# Fitting a minibinder to a charged and aromatic strand edge

How can a small protein satisfy backbone hydrogen bonds, charges and aromatic rings along one short stretch of surface? That is the problem posed by this site on a VOC domain-containing protein from unclassified Chloroflexota, where a strand carrying lysine, tyrosine and glutamate leads into a proline and phenylalanine loop.

Target sequence: MVSGTVGPRDAARRGGGCVGVRRVRPRYRAHRSGQADPPRRRDRERRGRGHAACGGPARVDRRRIAMKITKTYFMVMAADVARGANFYRKAFGLTTKYESPFWTELSADGATIALHHGGGDEARDTGLGFYVDDLEAACDAVKAAGGKIAKEPEDRTGEGIRLATAVDSEGNRFSLAQPVGQASSR

Starting minibinder, 66 residues: MKQEIVRISDDWLEENGYQVVKIIVAIGKSFIKKQPKYKVDKVVITKETDENGNKWLVIRYLLKEK

Predicted complex (target, then binder):
């Protein structure tokens, strides 16, 4: 059902993906490449390059990873990037690192959440999640920032958490979870 | 005057490299070119400091109707 109301993401492969990607809209595909460039071609570099002469096993640095991940980020789509970024800033106080109408990066305690221009009107699952110390307060903050709660807080005692599902201003579903002690306090 | 703005923090530039600014400018032009009403008339790049002392590279695309 998500069908792809995808706009320029594909075109952003044209290289630049914010830089990122091989570079552009980092990514829905990628960011950047192994030169000084962050994440984009990161995974690819490894496989084809065969940096070591592949010969005798003992002289090959095969225990060595052929590249380093230089940045990790989680990307969601936003029909209105500014509105989506405002949602996450207002709900969770994230810090802006890069802001534009096509790509915005926010920082969440060392993690990067990126918003890519695109996406349709339909709600969509993203896999994004936040652990929070007060699930009800987080749900209230989501609503105050213009989002919705699709599933109210629910105890998942066997999993050691309480869980809610939220929807941001752009239709992205994400999880809010509060760790709880196993049986010890709740 | 209509404009589109890209703001990039110094932290981001240090992490990703200043040489990518040219690519970022080109991406913004491409994004705007696909919009129905406006085209880029001029690009202005400045360094700005916000109220909290954080430093930003700001790319302003000044727009004209097509």
């Amino acid at each position: 059902m998500v069908s792809g109301t995808v706009g320029p993401r594909d075109a952003a492969r044209r290289g630049g993906g914010c830089v990122g990607v091989r570079r552009v809209r980092p990514r829905y595909r990628a960011h950047r490449s192994g030169q000084a460039d962050p994440p984009r071609r990161r995974d690819r570099e490894r496989r084809g390059r065969g940096h070591a002469a592949c010969g005798g096993p003992a002289r090959v640095d095969r225990r060595r990873i052929a590249m380093k991940i230089t940045k990790t980020y989680f990307m969601v789509m936003a029909a209105d990037v500014a509105r989506g970024a405002n949602f996450y800033r207002k709900a969770f106080g994230l810090t802006t690192k890069y802001e534009s109408p096509f790509w915005t990066e926010l920082s969440a305690d060392g993690a990067t959440i990126a918003l890519h221009h695109g996406g349709g009107d339909e709600a969509r699952d993203t896999g994004l999640g936040f652990y929070v110390d007060d699930l009800e307060a987080a749900c209230d903050a989501v609503k105050a920032a213009g989002g919705k709660i699709a599933k109210e807080p629910e105890d998942r005692t066997g999993e050691g958490i309480r869980l809610a599902t939220a929807v941001d201003s752009e239709g992205n579903r994400f999880s809010l979870a509060q760790p709880v002690g196993q049986a010890s306090s709740r | 005057m209509k404009q589109e703005i890209v703001r990039i923090s110094d932290d981001w530039l240090e992490e990703n490299g200043y040489q990518v600014v040219k690519i970022i400018v080109a991406i913004g032009k491409s994004f705007i070119k696909k919009q129905p009403k406006y085209k880029v008339d001029k690009v202005v790049i400045t360094k700005e400091t916000d109220e909290n002392g954080n430093k930003w590279l700001v790319i302003r695309y000044l727009l004209k109707e097509k």

Every structure and binding outcome here is computed rather than measured.

The binder's first strand pairs with target K97 and E99, while its two helices cover target Y98 and F102. Each mutant is made from the current lead, initially the starting design, and compared with it. Residues belong to the binder unless marked as the target's.

## I to K at position 23, V to R at position 44

Q: Neither I23 in the second helix nor V44 in the second strand steadily contacts the target. What does making both positive do?

A: Predicted binding is essentially unchanged, so the current lead stays. The binder shifts, but neither new side chain finds a lasting partner.

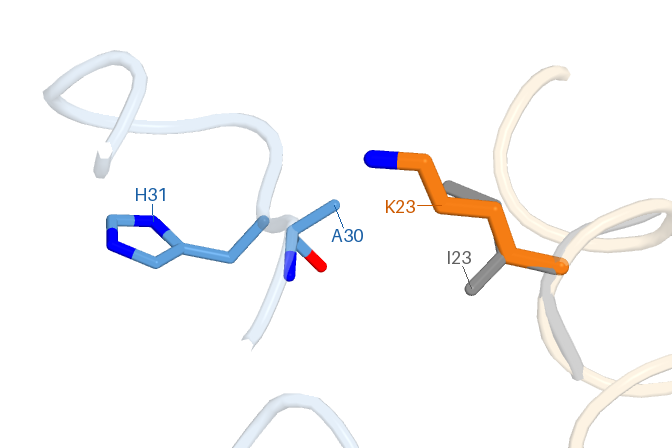
I to K at position 23, old side chain gray and new orange, with target A30 and H31 in blue. In every panel, a dashed line is a polar contact in that particular model; the discussion ignores those that don't recur across predictions.

## E to D at position 15, I to V at position 23

Q: E15 in the first helix grazes target T70 and K71, while I23 has no regular partner. What if both are shortened?

A: Predicted affinity falls sharply, and no reliable binding arrangement emerges. The faint original contacts do not explain this.

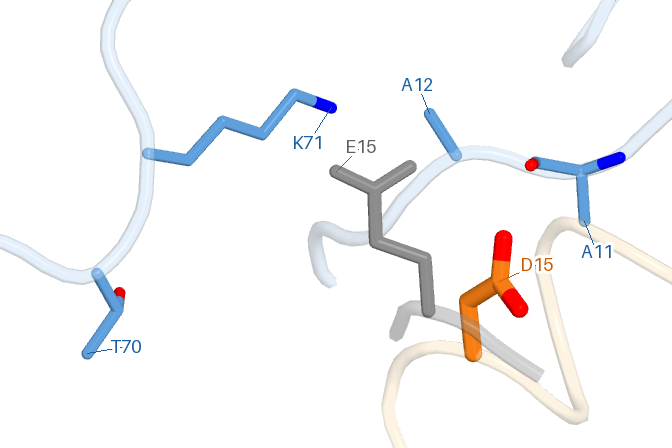
E to D at position 15, with target T70 and K71.

## E to F at position 4, I to V at position 24

Q: First-strand E4 rests on target P101, and second-helix I24 on target Y98. How do these substitutions fare?

A: Predicted binding is about level, and neither is kept. F4 also reaches target F102 and V24 retains target Y98, but V6, W12 and F31 lose some packing, perhaps cancelling any gain.

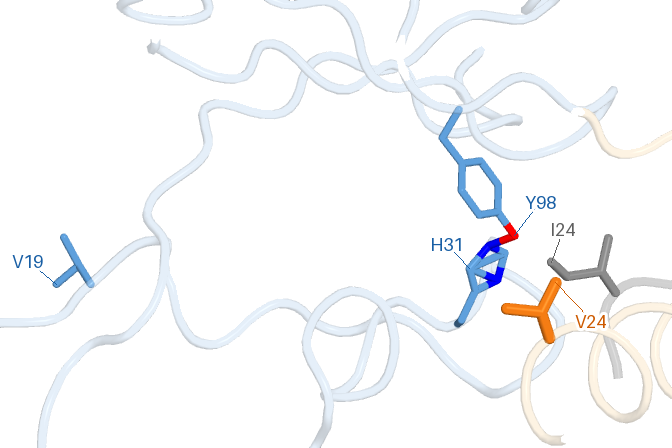
I to V at position 24, with target Y98.

## W to Y at position 12, E to K at position 14, F to Y at position 31

Q: First-helix W12 lies against target K97, Y98 and E105, hydrogen bonding to the last, while E14 lacks steady contacts. Second-helix F31 meets target P101, F102 and H117. What follows from replacing all three?

A: Predicted binding is reduced. Y12 loses target E105, Y31 trades target H117 for target M1, K14 stays unengaged, and I8 leaves target Y98. These losses may add up.

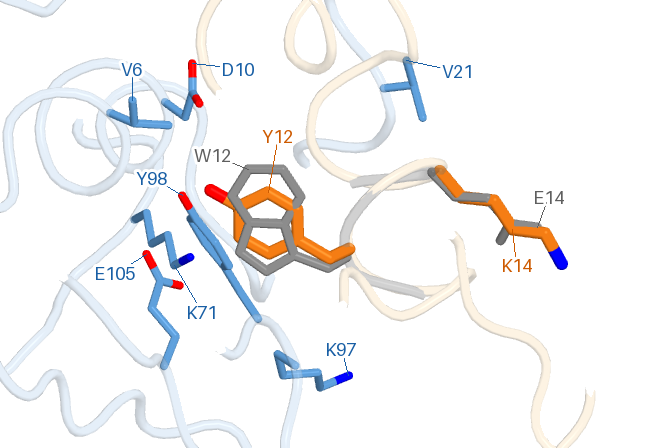
W to Y at position 12 and E to K at position 14, with target K97, Y98 and E105.

## R to D at position 7, S to Q at position 9, W to Q at position 12

Q: R7 and S9 make backbone hydrogen bonds to target E99 and K97 respectively, R7 adding a salt bridge. What if they change along with W12, which covers target Y98?

A: Predicted affinity falls steeply, leaving the binder's placement uncertain. Aspartate probably repels target E99 and glutamine lacks tryptophan's broad face, though their effects cannot be separated.

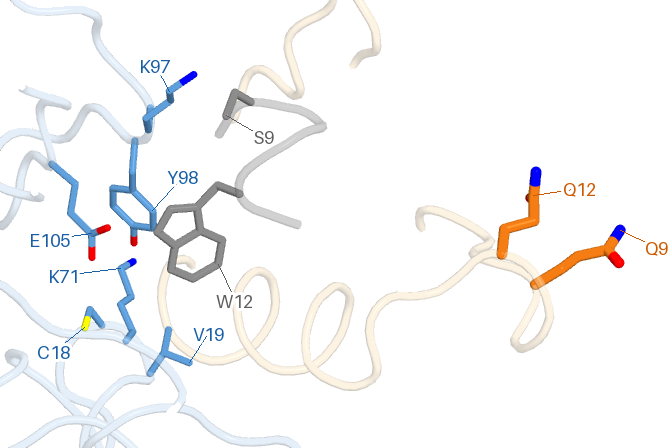
W to Q at position 12 and S to Q at position 9, with target K97, Y98 and E105.

## W to H at position 12, I to E at position 27, W to Y at position 56

Q: W12 spans target K97, Y98 and E105, second-helix I27 meets target F102, and third-strand W56 meets target T96. What do smaller rings and an acid do?

A: Predicted binding is greatly reduced, with no dependable complex. Lost nonpolar surface and a charge beside target F102 are plausible causes.

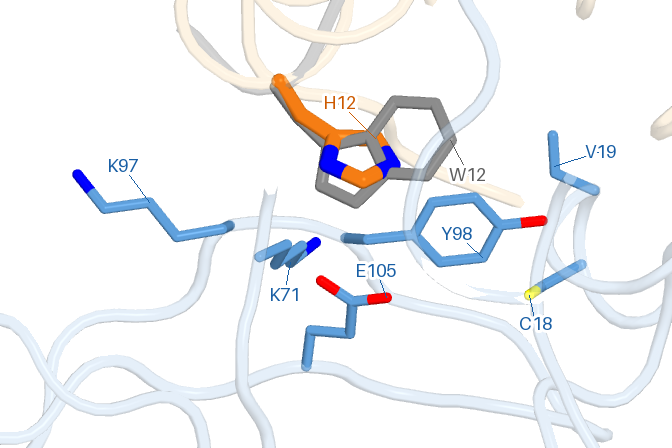
W to H at position 12, with target K97, Y98 and E105.

## I to V at position 5, E to R at position 15, N to F at position 16

Q: I5 brushes target E99, S100 and P101, E15 target T70 and K71, and N16 target R32 and K71. How does this mutant compare?

A: It shows a large fall in predicted affinity and cannot be placed reliably. Such light contacts offer no clear reason.

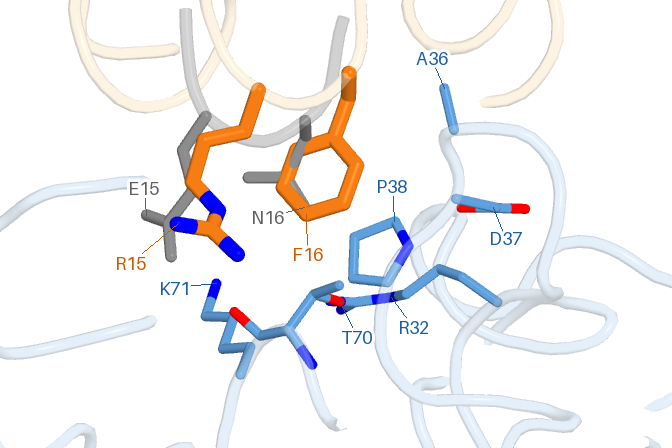
N to F at position 16 and E to R at position 15, with target R32, T70 and K71.

## E to M at position 4, W to Y at position 12

Q: E4 touches target P101, and W12 donates a hydrogen bond to target E105. What happens with methionine and tyrosine?

A: Predicted binding is roughly unchanged, and the current lead stands. M4 adds target F102. Y12 keeps tryptophan's packing partners without the hydrogen bond, and I8 slips off target Y98, so gains and losses may balance.

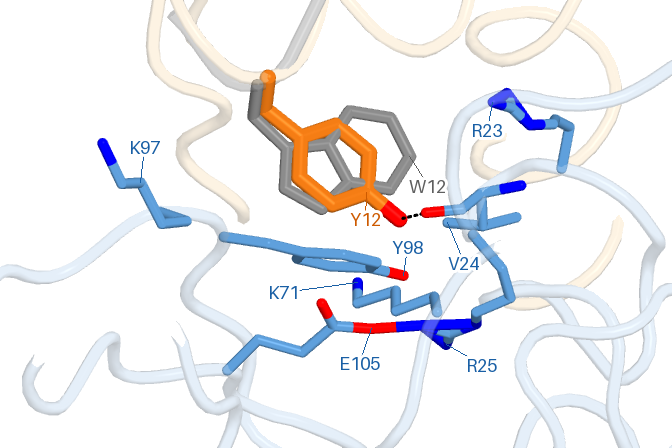
W to Y at position 12, with target K97, Y98 and E105.

## V to H at position 6, I to Y at position 8, I to V at position 23

Q: V6 nestles among target Y98, S100 and F102, I8 leans on target Y98, and I23 is unengaged. What comes of adding rings to the strand while trimming the helix?

A: Predicted affinity falls a long way, and no convincing arrangement remains. The rings may crowd target Y98 and disturb strand pairing.

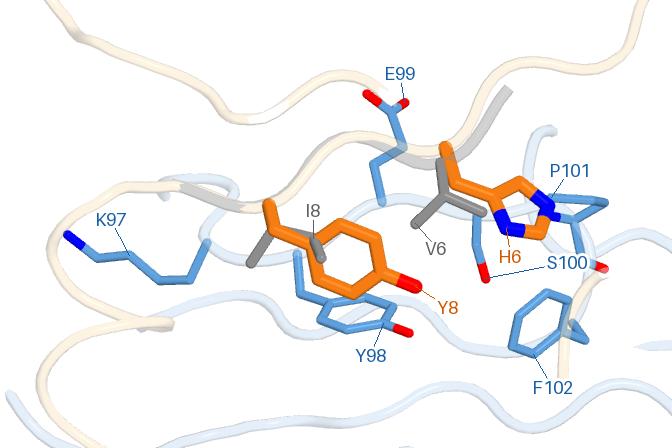
V to H at position 6 and I to Y at position 8, with target Y98, S100 and F102.

## R to Q at position 7, E to V at position 15

Q: R7 pairs with target E99, and E15 skims target T70 and K71. What if both become neutral?

A: Predicted binding is much reduced, with the docking unresolved. Losing the salt bridge is a likely cause, although position 15 may contribute.

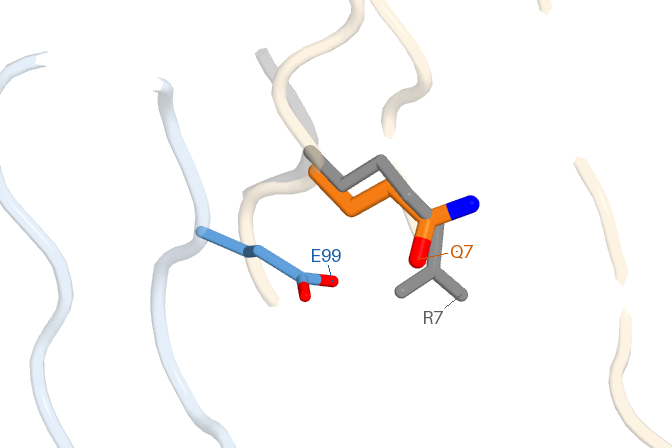
R to Q at position 7, with target E99.

## V to L at position 6, S to A at position 9

Q: V6 contacts target Y98, S100 and F102, and S9 hydrogen bonds to the backbone of target K97. How do leucine and alanine do?

A: Predicted affinity falls heavily, and the binder finds no definite position. Leucine may be too bulky, and alanine lacks serine's hydrogen-bonding hydroxyl.

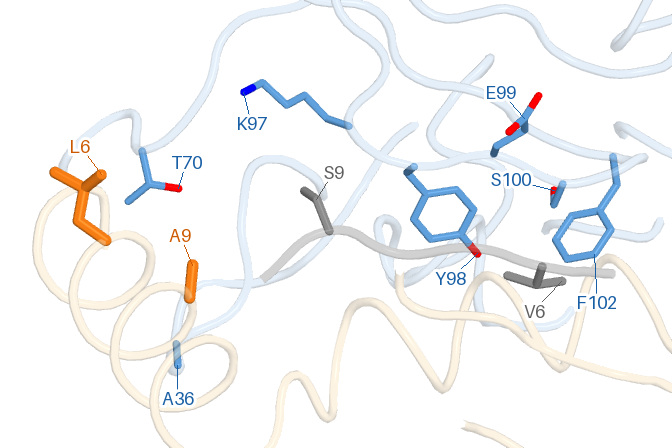
V to L at position 6 and S to A at position 9, with target K97, Y98 and F102.

## E to K at position 4, V to L at position 6, E to R at position 15

Q: E4 sits on target P101, V6 against target Y98, S100 and F102, and E15 loosely by target K71. What do two charge reversals and a longer side chain bring?

A: They bring a severe reduction in predicted binding and no trustworthy complex. L6 and R15 each appear in another poorly rated mutant, so either could be responsible.

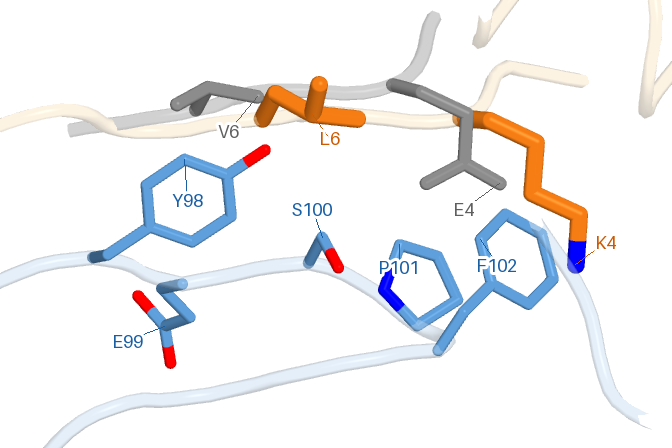
V to L at position 6 and E to K at position 4, with target Y98, P101 and F102.

## S to D at position 30, F to Y at position 31

Q: S30 has no consistent contact, while F31 meets target P101, F102 and H117. What if this part of the second helix becomes more polar?

A: Predicted affinity holds about steady, and the mutant is set aside. Y31 keeps only target F102, and V6 and W12 shed some packing. The contacts do not explain this tolerance.

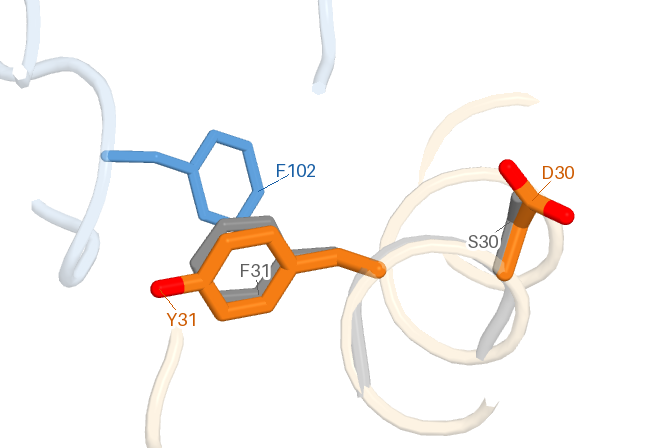
F to Y at position 31 and S to D at position 30, with target F102.

## W to F at position 12, I to A at position 27

Q: W12 engages target K97, Y98 and E105, and I27 target F102. What does shrinking both do?

A: Predicted affinity falls, and the binder docks differently. F12 retains target K97 and Y98 but loses target E105, while A27 merely grazes target Y98. Both losses plausibly matter.

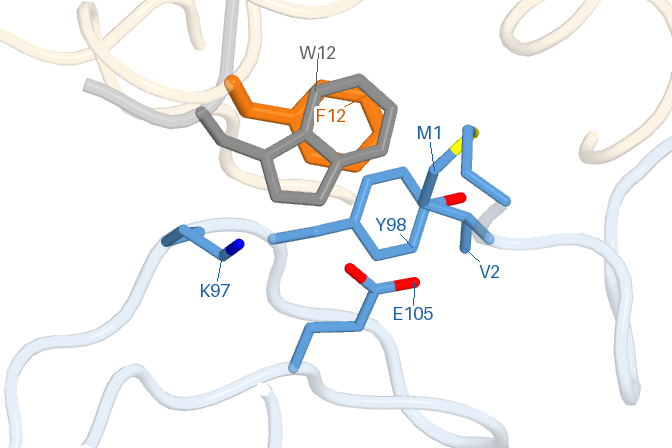
W to F at position 12, with target K97, Y98 and E105.

## I to W at positions 24 and 27

Q: I24 lies on target Y98 and I27 on target F102. How do tryptophans suit these aromatic partners?

A: Predicted binding is reduced. Both partners remain and W27 adds target V2, but the binder sits differently, perhaps to accommodate the bulk.

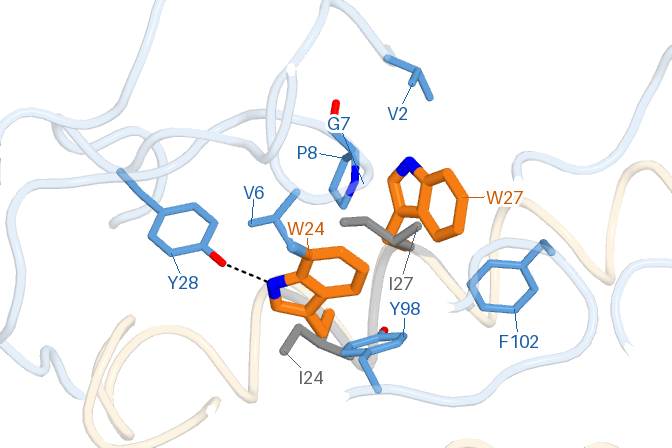
I to W at positions 24 and 27, with target V2, Y98 and F102.

## E to M at position 4, V to A at position 6, K to R at position 22

Q: E4 touches target P101, V6 touches target Y98, S100 and F102, and second-helix K22 has no steady partner. How does this combination fare?

A: Predicted affinity rises, and this mutant becomes the current lead. M4 spans target P101 and F102, A6 keeps only target S100, and R22 stays free. Less bulk at position 6 may let the strand settle while methionine covers the loop, though no substitution is tested alone.

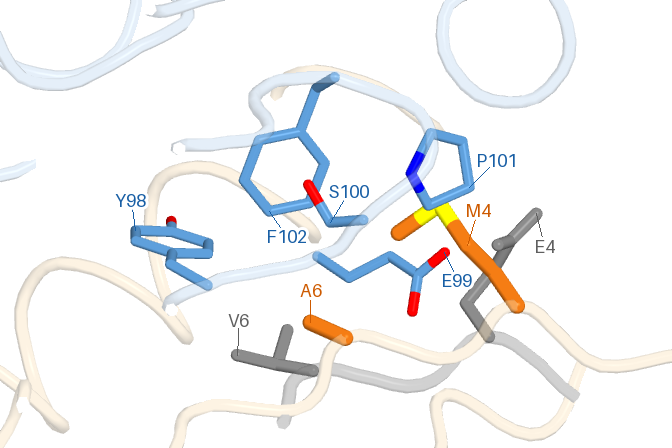
V to A at position 6 and E to M at position 4, with target S100, P101 and F102.

## I to K at position 23, V to R at position 44

Q: I23 and V44 still lack lasting target contacts. What do these substitutions do alongside M4, A6 and R22?

A: Predicted binding is improved, and both join the current lead. The binder shifts and A6 leaves target S100, yet neither K23 nor R44 engages steadily. Contacts do not explain why the pair helps here and not in the starting design.

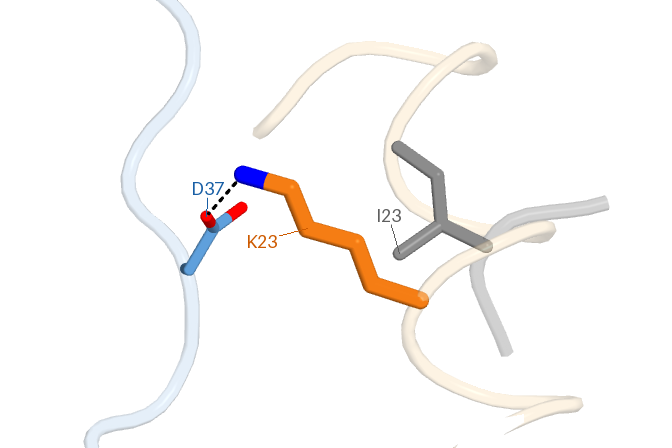
I to K at position 23, with target D37.

## R to L at position 7, Y to E at position 61

Q: R7 forms a salt bridge with target E99, and third-strand Y61 just reaches target F102. What if one loses a charge and the other gains one?

A: Predicted affinity falls drastically, with no credible docking, so neither substitution is kept. Leucine cannot form the salt bridge, and glutamate may suit the aromatic neighbourhood poorly.

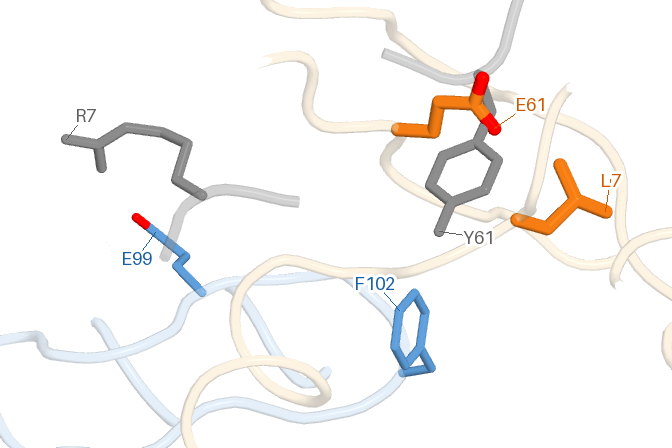
R to L at position 7 and Y to E at position 61, with target E99 and F102.

## The design and its interface

The best design carries M4, A6, R22, K23 and R44. Its interface is confidently modelled, and its predicted binding is greatly improved over the start.

Final sequence: MKQMIARISDDWLEENGYQVVRKIVAIGKSFIKKQPKYKVDKVRITKETDENGNKWLVIRYLLKEK

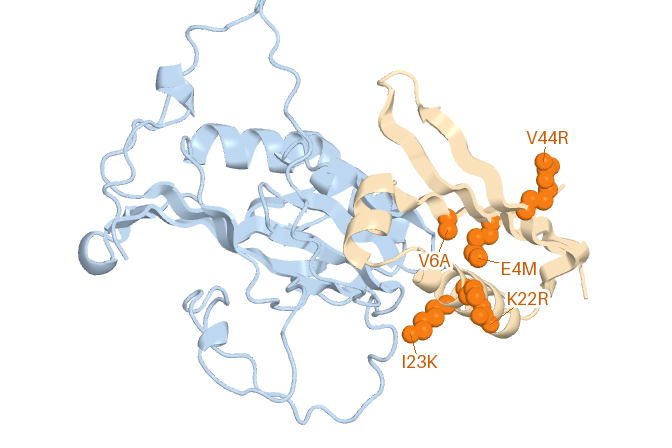
The final complex, target pale blue and binder pale orange, with side chains that differ from the start as orange spheres.

The predictions favor a strand paired with the target's edge, with arginine at position 7 for target E99, and S9 and acidic D11 holding target K97. Around it they favor nonpolar cover: I8 and I24 on target Y98, M4 and F31 on target P101 and F102, I27 on target F102, and W56 on target T96. Position 12 suits a large aromatic, with tryptophan also hydrogen bonding to target E105, while position 6 suits a small side chain.

The predictions disfavor mutants that enlarge position 6 or replace R7, S9, I27 or the lightly contacting E15. Those substitutions always come with others, so each warning is an inference from the pattern.